# Reading a minibinder's interface with a CinA family protein

The target, a CinA family protein from Mycobacteriales: MCSPVQLAEAIAELAGKTGRTVAVAESLTGGKIASYLAAAPSAGTWFRGAVVAYARDVKTSVLDVPDCPVVSETCARHMASNVGKLLGADMALGVTGEGGPEPQEDVPPGTVWFASSTPWGIFAELHDYDGDPGEIVDCAVVQGLRILIDKLKEDRDAQDDEERQG

The starting binder, 70 residues long: SAGRIEIRMPPEREDELEEILEQLLDATVERNADGSYSAVTPDGRRFEVNAFPGHFGSNPYLLVTIEQVN

Co-folded model of the target and the binder:
Amino acid sequence: MCSPVQLAEAIAELAGKTGRTVAVAESLTGGKIASYLAAAPSAGTWFRGAVVAYARDVKTSVLDVPDCPVVSETCARHMASNVGKLLGADMALGVTGEGGPEPQEDVPPGTVWFASSTPWGIFAELHDYDGDPGEIVDCAVVQGLRILIDKLKEDRDAQDDEERQG
Amino acid sequence: SAGRIEIRMPPEREDELEEILEQLLDATVERNADGSYSAVTPDGRRFEVNAFPGHFGSNPYLLVTIEQVN
């Protein structure tokens, strides 16, 4: 199991190889994903920054997220797409979820939506985590970093294929 | 307080901050004498924006806080 530090180092290496830049929009994770990315090697060259949005009215008015449940696929997709546009990043991650201990909008604690915006599309996935709020946030941080790695690897592989074909 | 936004960005991008804030808030942004920013939307909402230098690990970063004041 890779630590968040190791995952962020992998992202830095992949960003360097692909030439891609990265941004993040966070809610429940409170800027922790951004902190790991910002501390990674050469972050100033590939990490464009992050927006941390703590409340619904902030998300709707600031990230141009429609009036929809905060913990939802729609919210995550808009967070990713809009932070990518705002900060000028090729790859963007949006993370929104319920850390607890109390449910919000009838969503159980541990429900987390992720979205990634890439040059080839916007993708979303739902994860349900067990544990206290800190454990849920820790799981969400790791998964967000893994999603960025997976998308950067897809891009690297596609770039390698283009270079070899011809 | 409730309704707070933070931006975390490389400090070398600080010269882009006014444009980022204008796009993010759909607002007219002015830099104040003390180095903070004021933003006003067409519908009259007002925001106060502060930027703080900091570090994540060994890398310098800029923390930008945005709060609605009316």

The site has three parts. In the middle, binder strand 1 pairs with a target strand through backbone hydrogen bonds to A50 and V52. On one flank, binder helix 1 covers target V62, L86 and L87, while the loop before it meets target R48. On the other, binder strands 4 and 5 reach a patch of small target residues, S35, A38, A39 and A40.

Every structure and binding outcome here is predicted, and none is measured. Each mutant is made from and compared with the reference, the best design so far, which at first is the starting binder.

1. F56R replaces a binder ring that rests on target S35, A38 and A39. The thing to know about F56R is that it greatly weakens the predicted interaction. The mutant cannot be placed reliably on the target, probably because alanine methyl groups suit a flat, nonpolar partner and offer nothing to a charge.

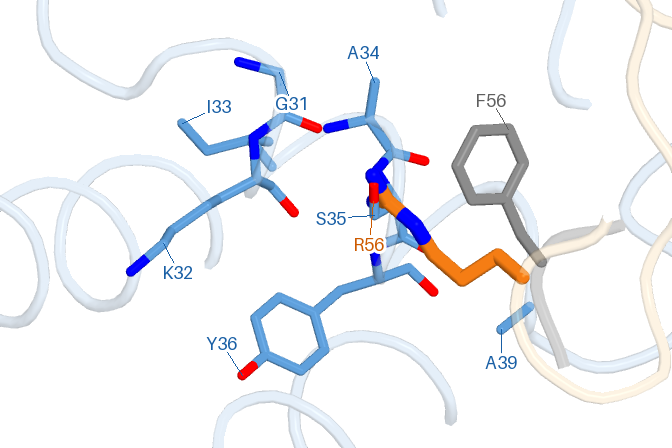
F56R laid onto the reference pose near target S35 and A39, with the old side chain gray, the new one orange and target residues blue. Here and below, any dashes link polar atoms that lie close in one sampled model; the discussion ignores those that don't recur across predictions.

2. E6R+Q23M changes binder E6, which pairs with the backbone of target V52 and hydrogen-bonds to Y54, and binder Q23, which grazes target L86. In this mutant, the modelled interaction is much weaker, and no dependable complex emerges. Reversing a charge on the pairing strand may be responsible, but the two substitutions cannot be separated.

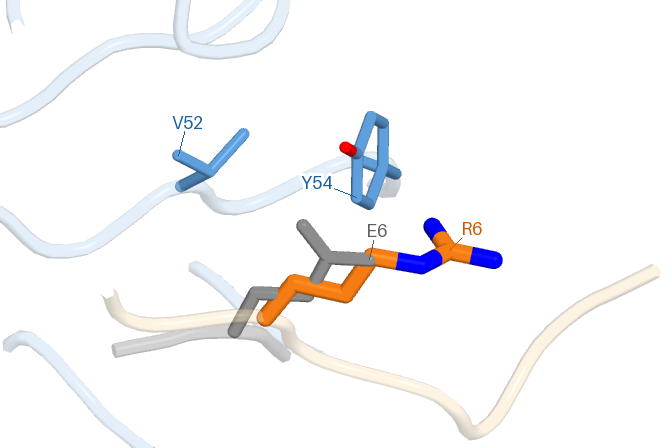
E6R laid onto the reference pose beside target V52 and Y54.

3. Q23Y+N59Y puts tyrosines in place of binder Q23, at the edge of target L86, and binder N59, which hydrogen-bonds to the backbone of target A38 and A40. Predicted recognition of the target is far poorer, leaving the binder's position uncertain. A bulky ring is unlikely to reproduce the short amide's bonds, although Q23Y may also contribute.

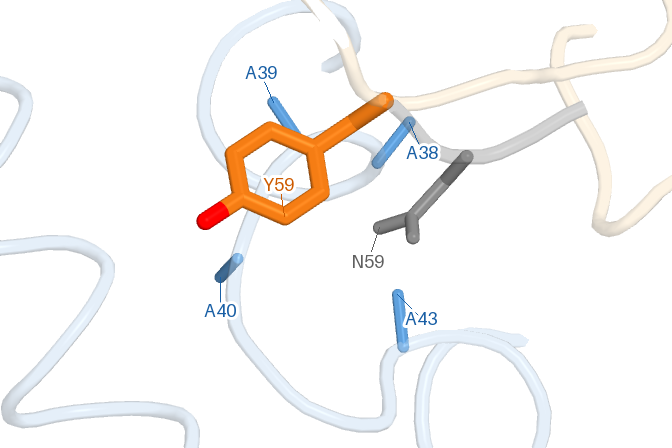
N59Y with target A38, A39, A40 and A43.

4. R13K alters a binder loop residue that lies against target R48, despite their like charges, and hydrogen-bonds to the backbone of R48 and L87. This substitution sharply weakens predicted binding, and no trustworthy arrangement is found. Since lysine keeps the charge, what matters is probably arginine's flat guanidinium group, which can donate hydrogen bonds in several directions.

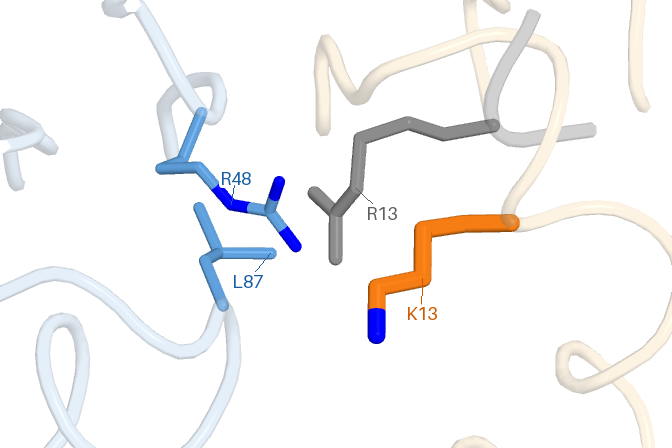
R13K with target R48 and L87.

5. I20M changes a residue of binder helix 1 that nestles against target L86 and L87. In the I20M mutant, the computed interaction is greatly weakened, and the new contacts cannot be read with confidence. Both side chains are hydrophobic, so isoleucine's branched, less flexible shape may be what fits these leucines.

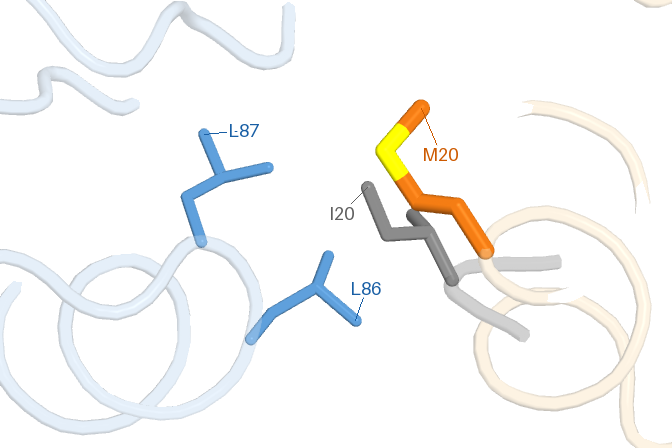
I20M with target L86 and L87.

6. R13E+N59M replaces two binder side chains that bond to the target backbone, R13 at R48 and L87, and N59 at A38 and A40. Modelled recognition is far poorer, with no settled placement. Glutamate might seem a natural partner for target R48, but neither new side chain can donate the original hydrogen bonds, which plausibly outweighs any attraction.

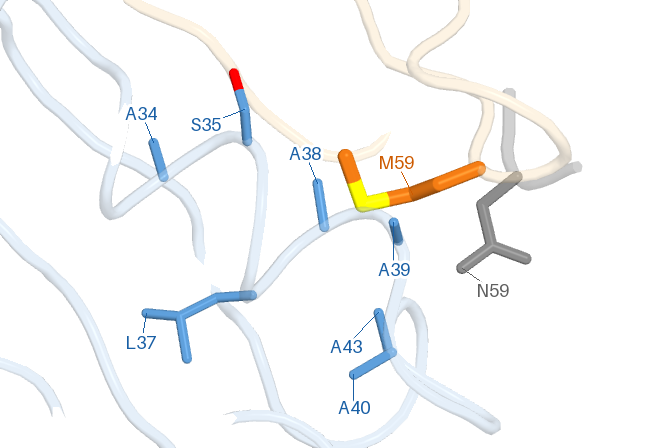
N59M laid onto the reference pose near target A38, A39 and A40.

7. Q23K+Y61F changes binder Q23, which only brushes target L86, and binder Y61, a strand 5 residue with no consistent target contact. The pair greatly strengthens the predicted interaction and becomes the reference. F61 now sits against target A38, A43 and F47, while K23 remains marginal. Elsewhere, binder R8 gains a hydrogen bond to target S35, and binder E16 loses its salt bridge with target R48. Dropping the hydroxyl may let the ring settle into a nonpolar patch, although neither substitution is tested alone.

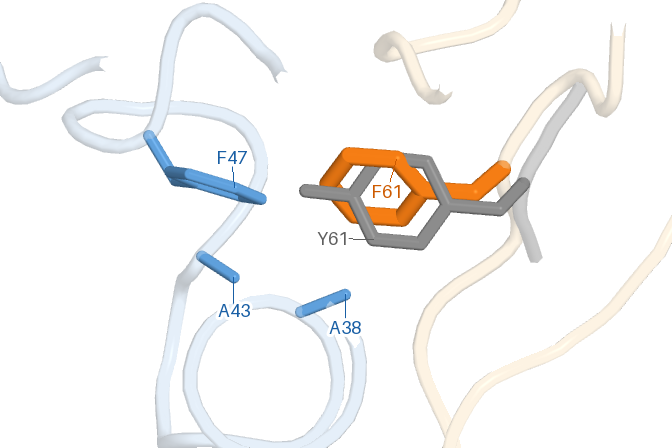
Y61F with target A38, A43 and F47.

8. R8Q+E16L alters binder R8, which pairs with the backbone of target A50 and hydrogen-bonds to G31 and S35, and binder E16, now only skimming target R48. In this mutant, the predicted interaction is much weaker and the docking uncertain. Glutamine may be too small to cover the surface that arginine spans, but E16L could share the blame.

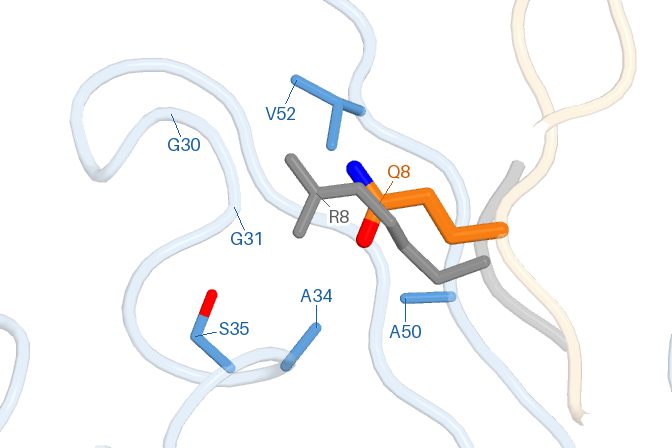
R8Q with target G31, S35, A50 and V52.

9. A2Y+E12S changes two binder loop residues: A2 lightly touches target R56 and D57, and E12 has no lasting contact. Predicted recognition is intact, and the reference stays. Y2 merely grazes target R56 and S12 remains unengaged, suggesting that both positions are peripheral.

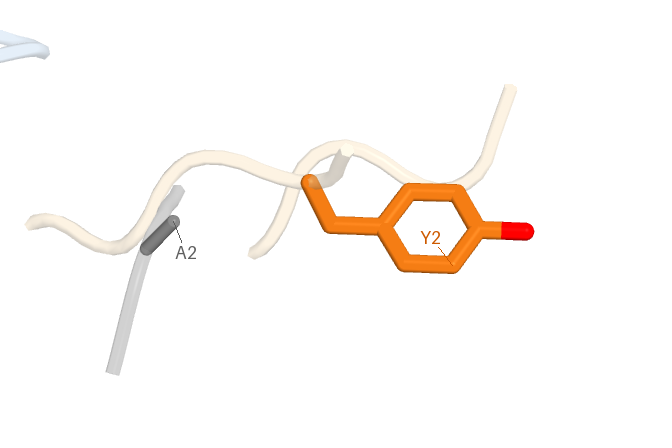
A2Y with the reference binder laid onto the new pose, and no target residue close enough to draw.

10. A2D puts a negative charge at the same binder position, on the fringe of target R56 and D57. It leaves the modelled interaction essentially alone and is not kept. D2 finds no stable partner, though binder I5 gains contact with target V58. The end of the chain may be too mobile to hold a salt bridge with target R56.

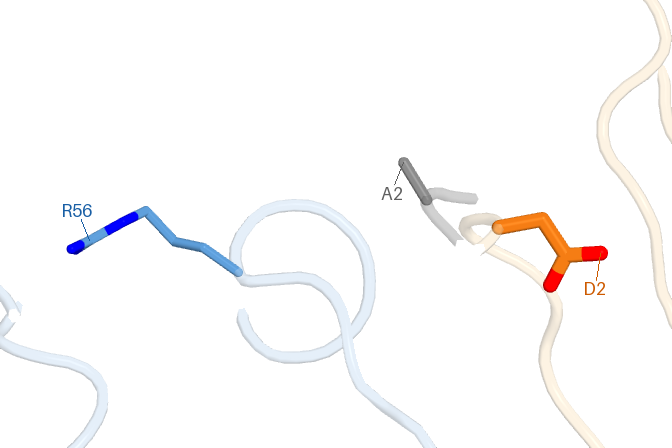
A2D with target R56.

11. P10R+L25I replaces binder P10, a loop residue leaning on target R48, and binder L25, a helix residue without regular target contact. In this mutant, the computed interaction is greatly weakened, with no reliable geometry. Losing proline could loosen the loop while bringing a positive charge near target R48. Alternatively, isoleucine could disturb the binder's own helix.

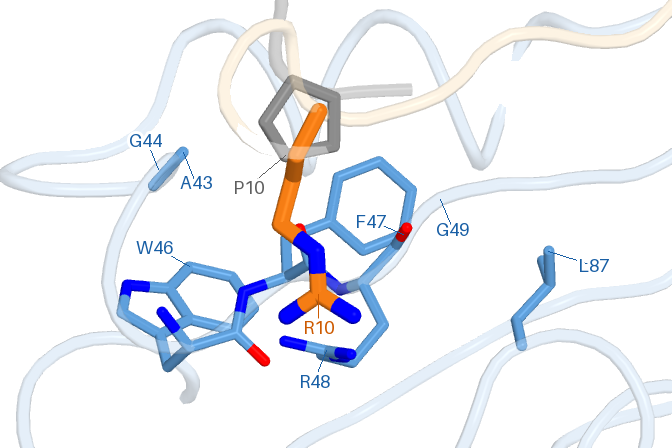
P10R laid onto the reference pose near target G44, F47 and R48.

12. R8Y places a ring on binder strand 1, where arginine hydrogen-bonds to target G31 and S35 and pairs with A50. Predicted recognition is better, and this mutant becomes the reference. Y8 keeps the backbone pairing and lies across target G31, A34, A50 and V52. The side-chain hydrogen bonds are gone, so covering this largely nonpolar surface appears to be worth more.

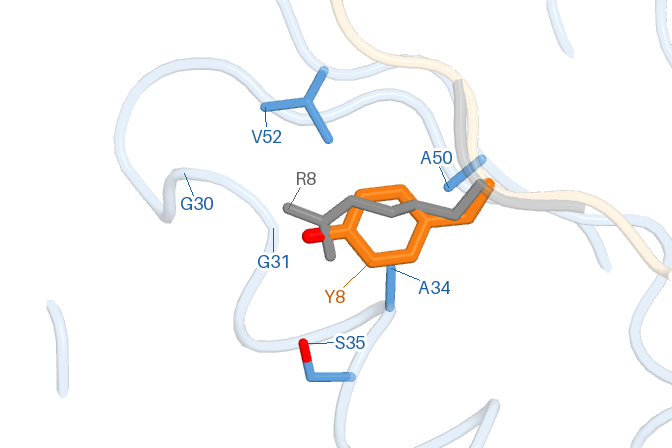
R8Y with target G31, A34, S35, A50 and V52.

13. F56R+N59K removes both the binder ring over target S35, A38 and A39 and the amide bonded to target A38 and A40. Together they severely weaken predicted binding, and the complex is left ill-defined. Two long, positive side chains are probably a poor match for this alanine-rich patch.

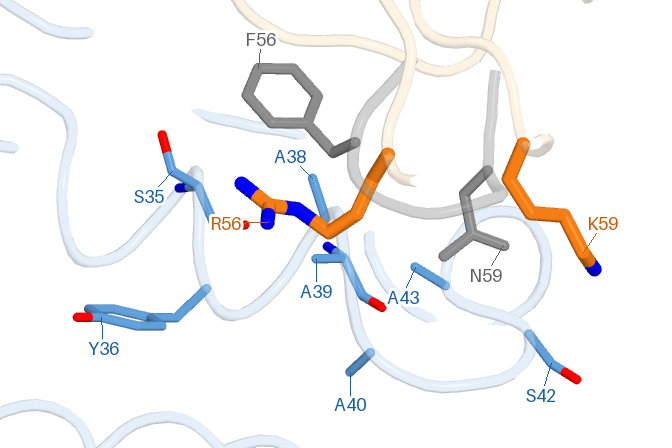
F56R+N59K laid onto the reference pose near target S35, A38, A39 and A40.

14. A2D+N59K changes binder A2, now just brushing target D57, and binder N59, with its bonds to the backbone of target A38 and A40. In this mutant, the modelled interaction is far weaker, with no credible placement. A2D was harmless in the previous reference, so suspicion falls on N59K, whose side chain may be too long to make asparagine's bonds.

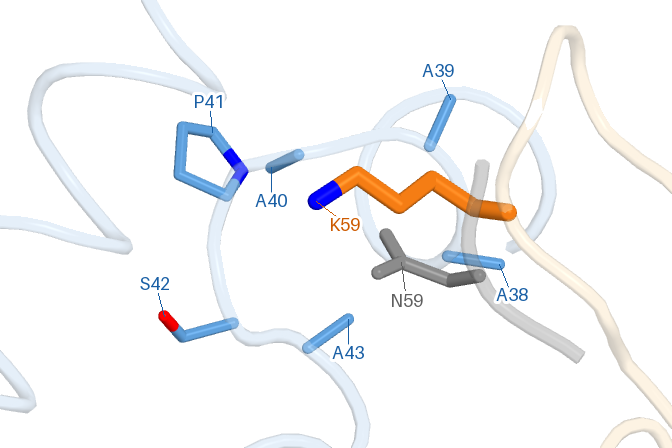
N59K with target A38, A39, A40 and A43.

15. F56R returns alone, removing the ring over target S35, A38 and A39 from a binder that now carries Y8, K23 and F61. Predicted recognition is far poorer. This time the binder can be placed, and R56 touches the same target residues, so the contacts alone do not explain the loss. The cost of stripping water from a charged group may.

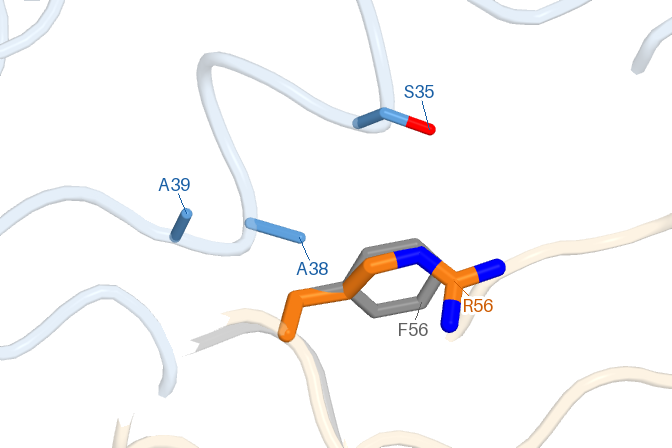
F56R with target S35, A38 and A39.

16. R13Y replaces the binder arginine that lies against target R48 and L87 and bonds to the backbone of both. It greatly weakens the computed interaction. Y13 still hydrogen-bonds to both residues, but no longer to the backbone of R48, and binder Y8 loses its packing against target A50. As with lysine, the replacement seems unable to copy arginine's bridging geometry.

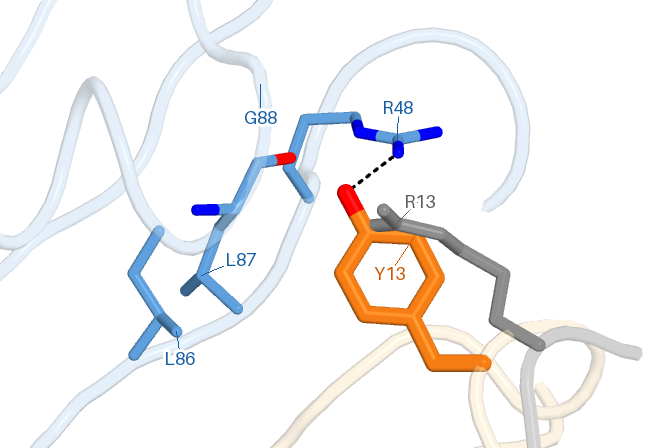
R13Y near target R48 and L87, with the reference binder laid onto the new pose.

17. I5V shortens a binder strand 1 residue that contacts target A53 and D57. In the I5V mutant, the predicted interaction is preserved, and the reference stands. V5 meets target V58 and V62 instead. Binder R4 trades its backbone bond with target D57 for one with Y54, which binder E6 also engages. This end of the strand apparently has more than one comparable fit.

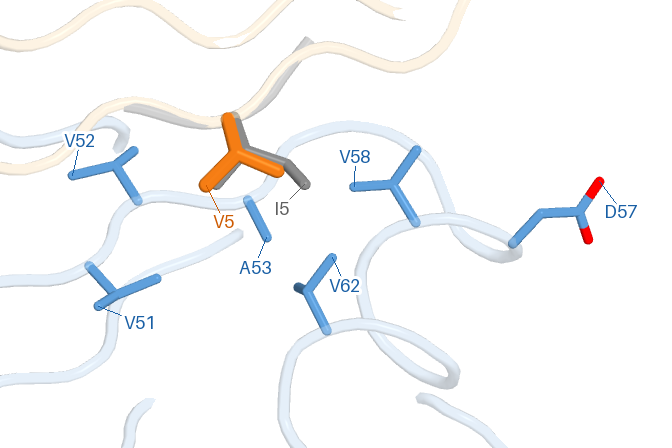
I5V with target A53, D57, V58 and V62.

18. R4A trims a binder residue whose backbone hydrogen-bonds to target D57. Modelled recognition is about the same, so the substitution is not adopted. A4 only skims target V52, A53 and Y54, while binder P10 gains contact with target G44 and binder Y8 loses packing against target A50. The long side chain at position 4 seems dispensable.

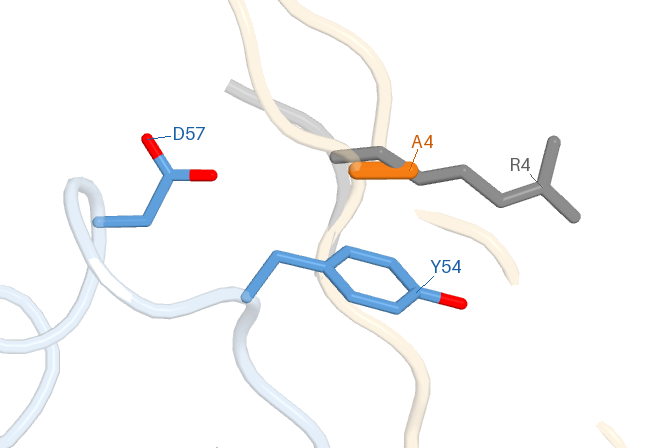
R4A with target Y54 and D57.

19. R4K+Y8F changes binder R4, with its backbone bond to target D57, and binder Y8, which covers target G31, A34, A50 and V52. The pair leaves the predicted interaction much as it was, and the reference is unchanged. K4 and F8 keep all these contacts and the pairing with target A50, suggesting that the ring at position 8 matters more than its hydroxyl.

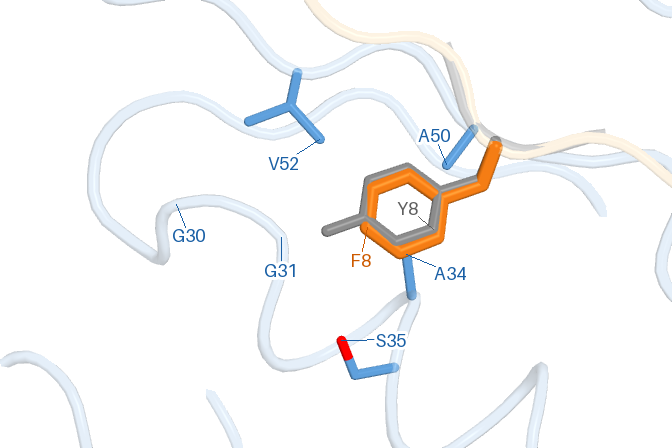
Y8F with target G31, A34, A50 and V52.

The best design is mutant 12, which carries R8Y+Q23K+Y61F and is predicted to bind far better than the starting binder, through a confidently modelled interface.

Its sequence: SAGRIEIYMPPEREDELEEILEKLLDATVERNADGSYSAVTPDGRRFEVNAFPGHFGSNPFLLVTIEQVN

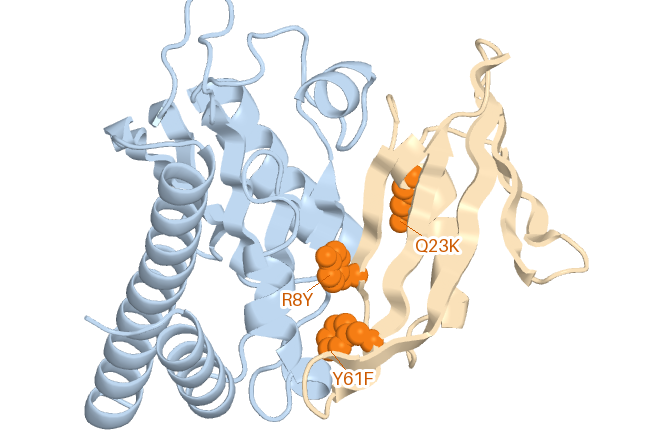
The final complex, with the target pale blue, the binder pale orange and the side chains changed by R8Y+Q23K+Y61F as orange spheres.

The predictions favor a binder that pairs a strand with the target and surrounds it with nonpolar side chains. Binder positions 6 and 8 supply the backbone pairing with target V52 and A50, and position 8 does best with a ring, either tyrosine or phenylalanine. Phenylalanine is favored at 56, over target S35, A38 and A39, and probably at 61, against target A38, A43 and F47. On the other flank, binder I20 and L24 cover target V62, L86 and L87, with isoleucine preferred to methionine at 20 and position 24 untested.

Two polar binder side chains also appear worth keeping, because they bond to the target backbone: R13 at R48 and L87, and N59 at A38 and A40. Binder positions 2, 4, 5 and 12 tolerate the substitutions tried. The predictions argue against positive charge on the alanine-rich patch and against replacing R13, even with lysine. E6R, R8Q and P10R also deserve caution, although each fares badly only in a mutant that carries a second substitution.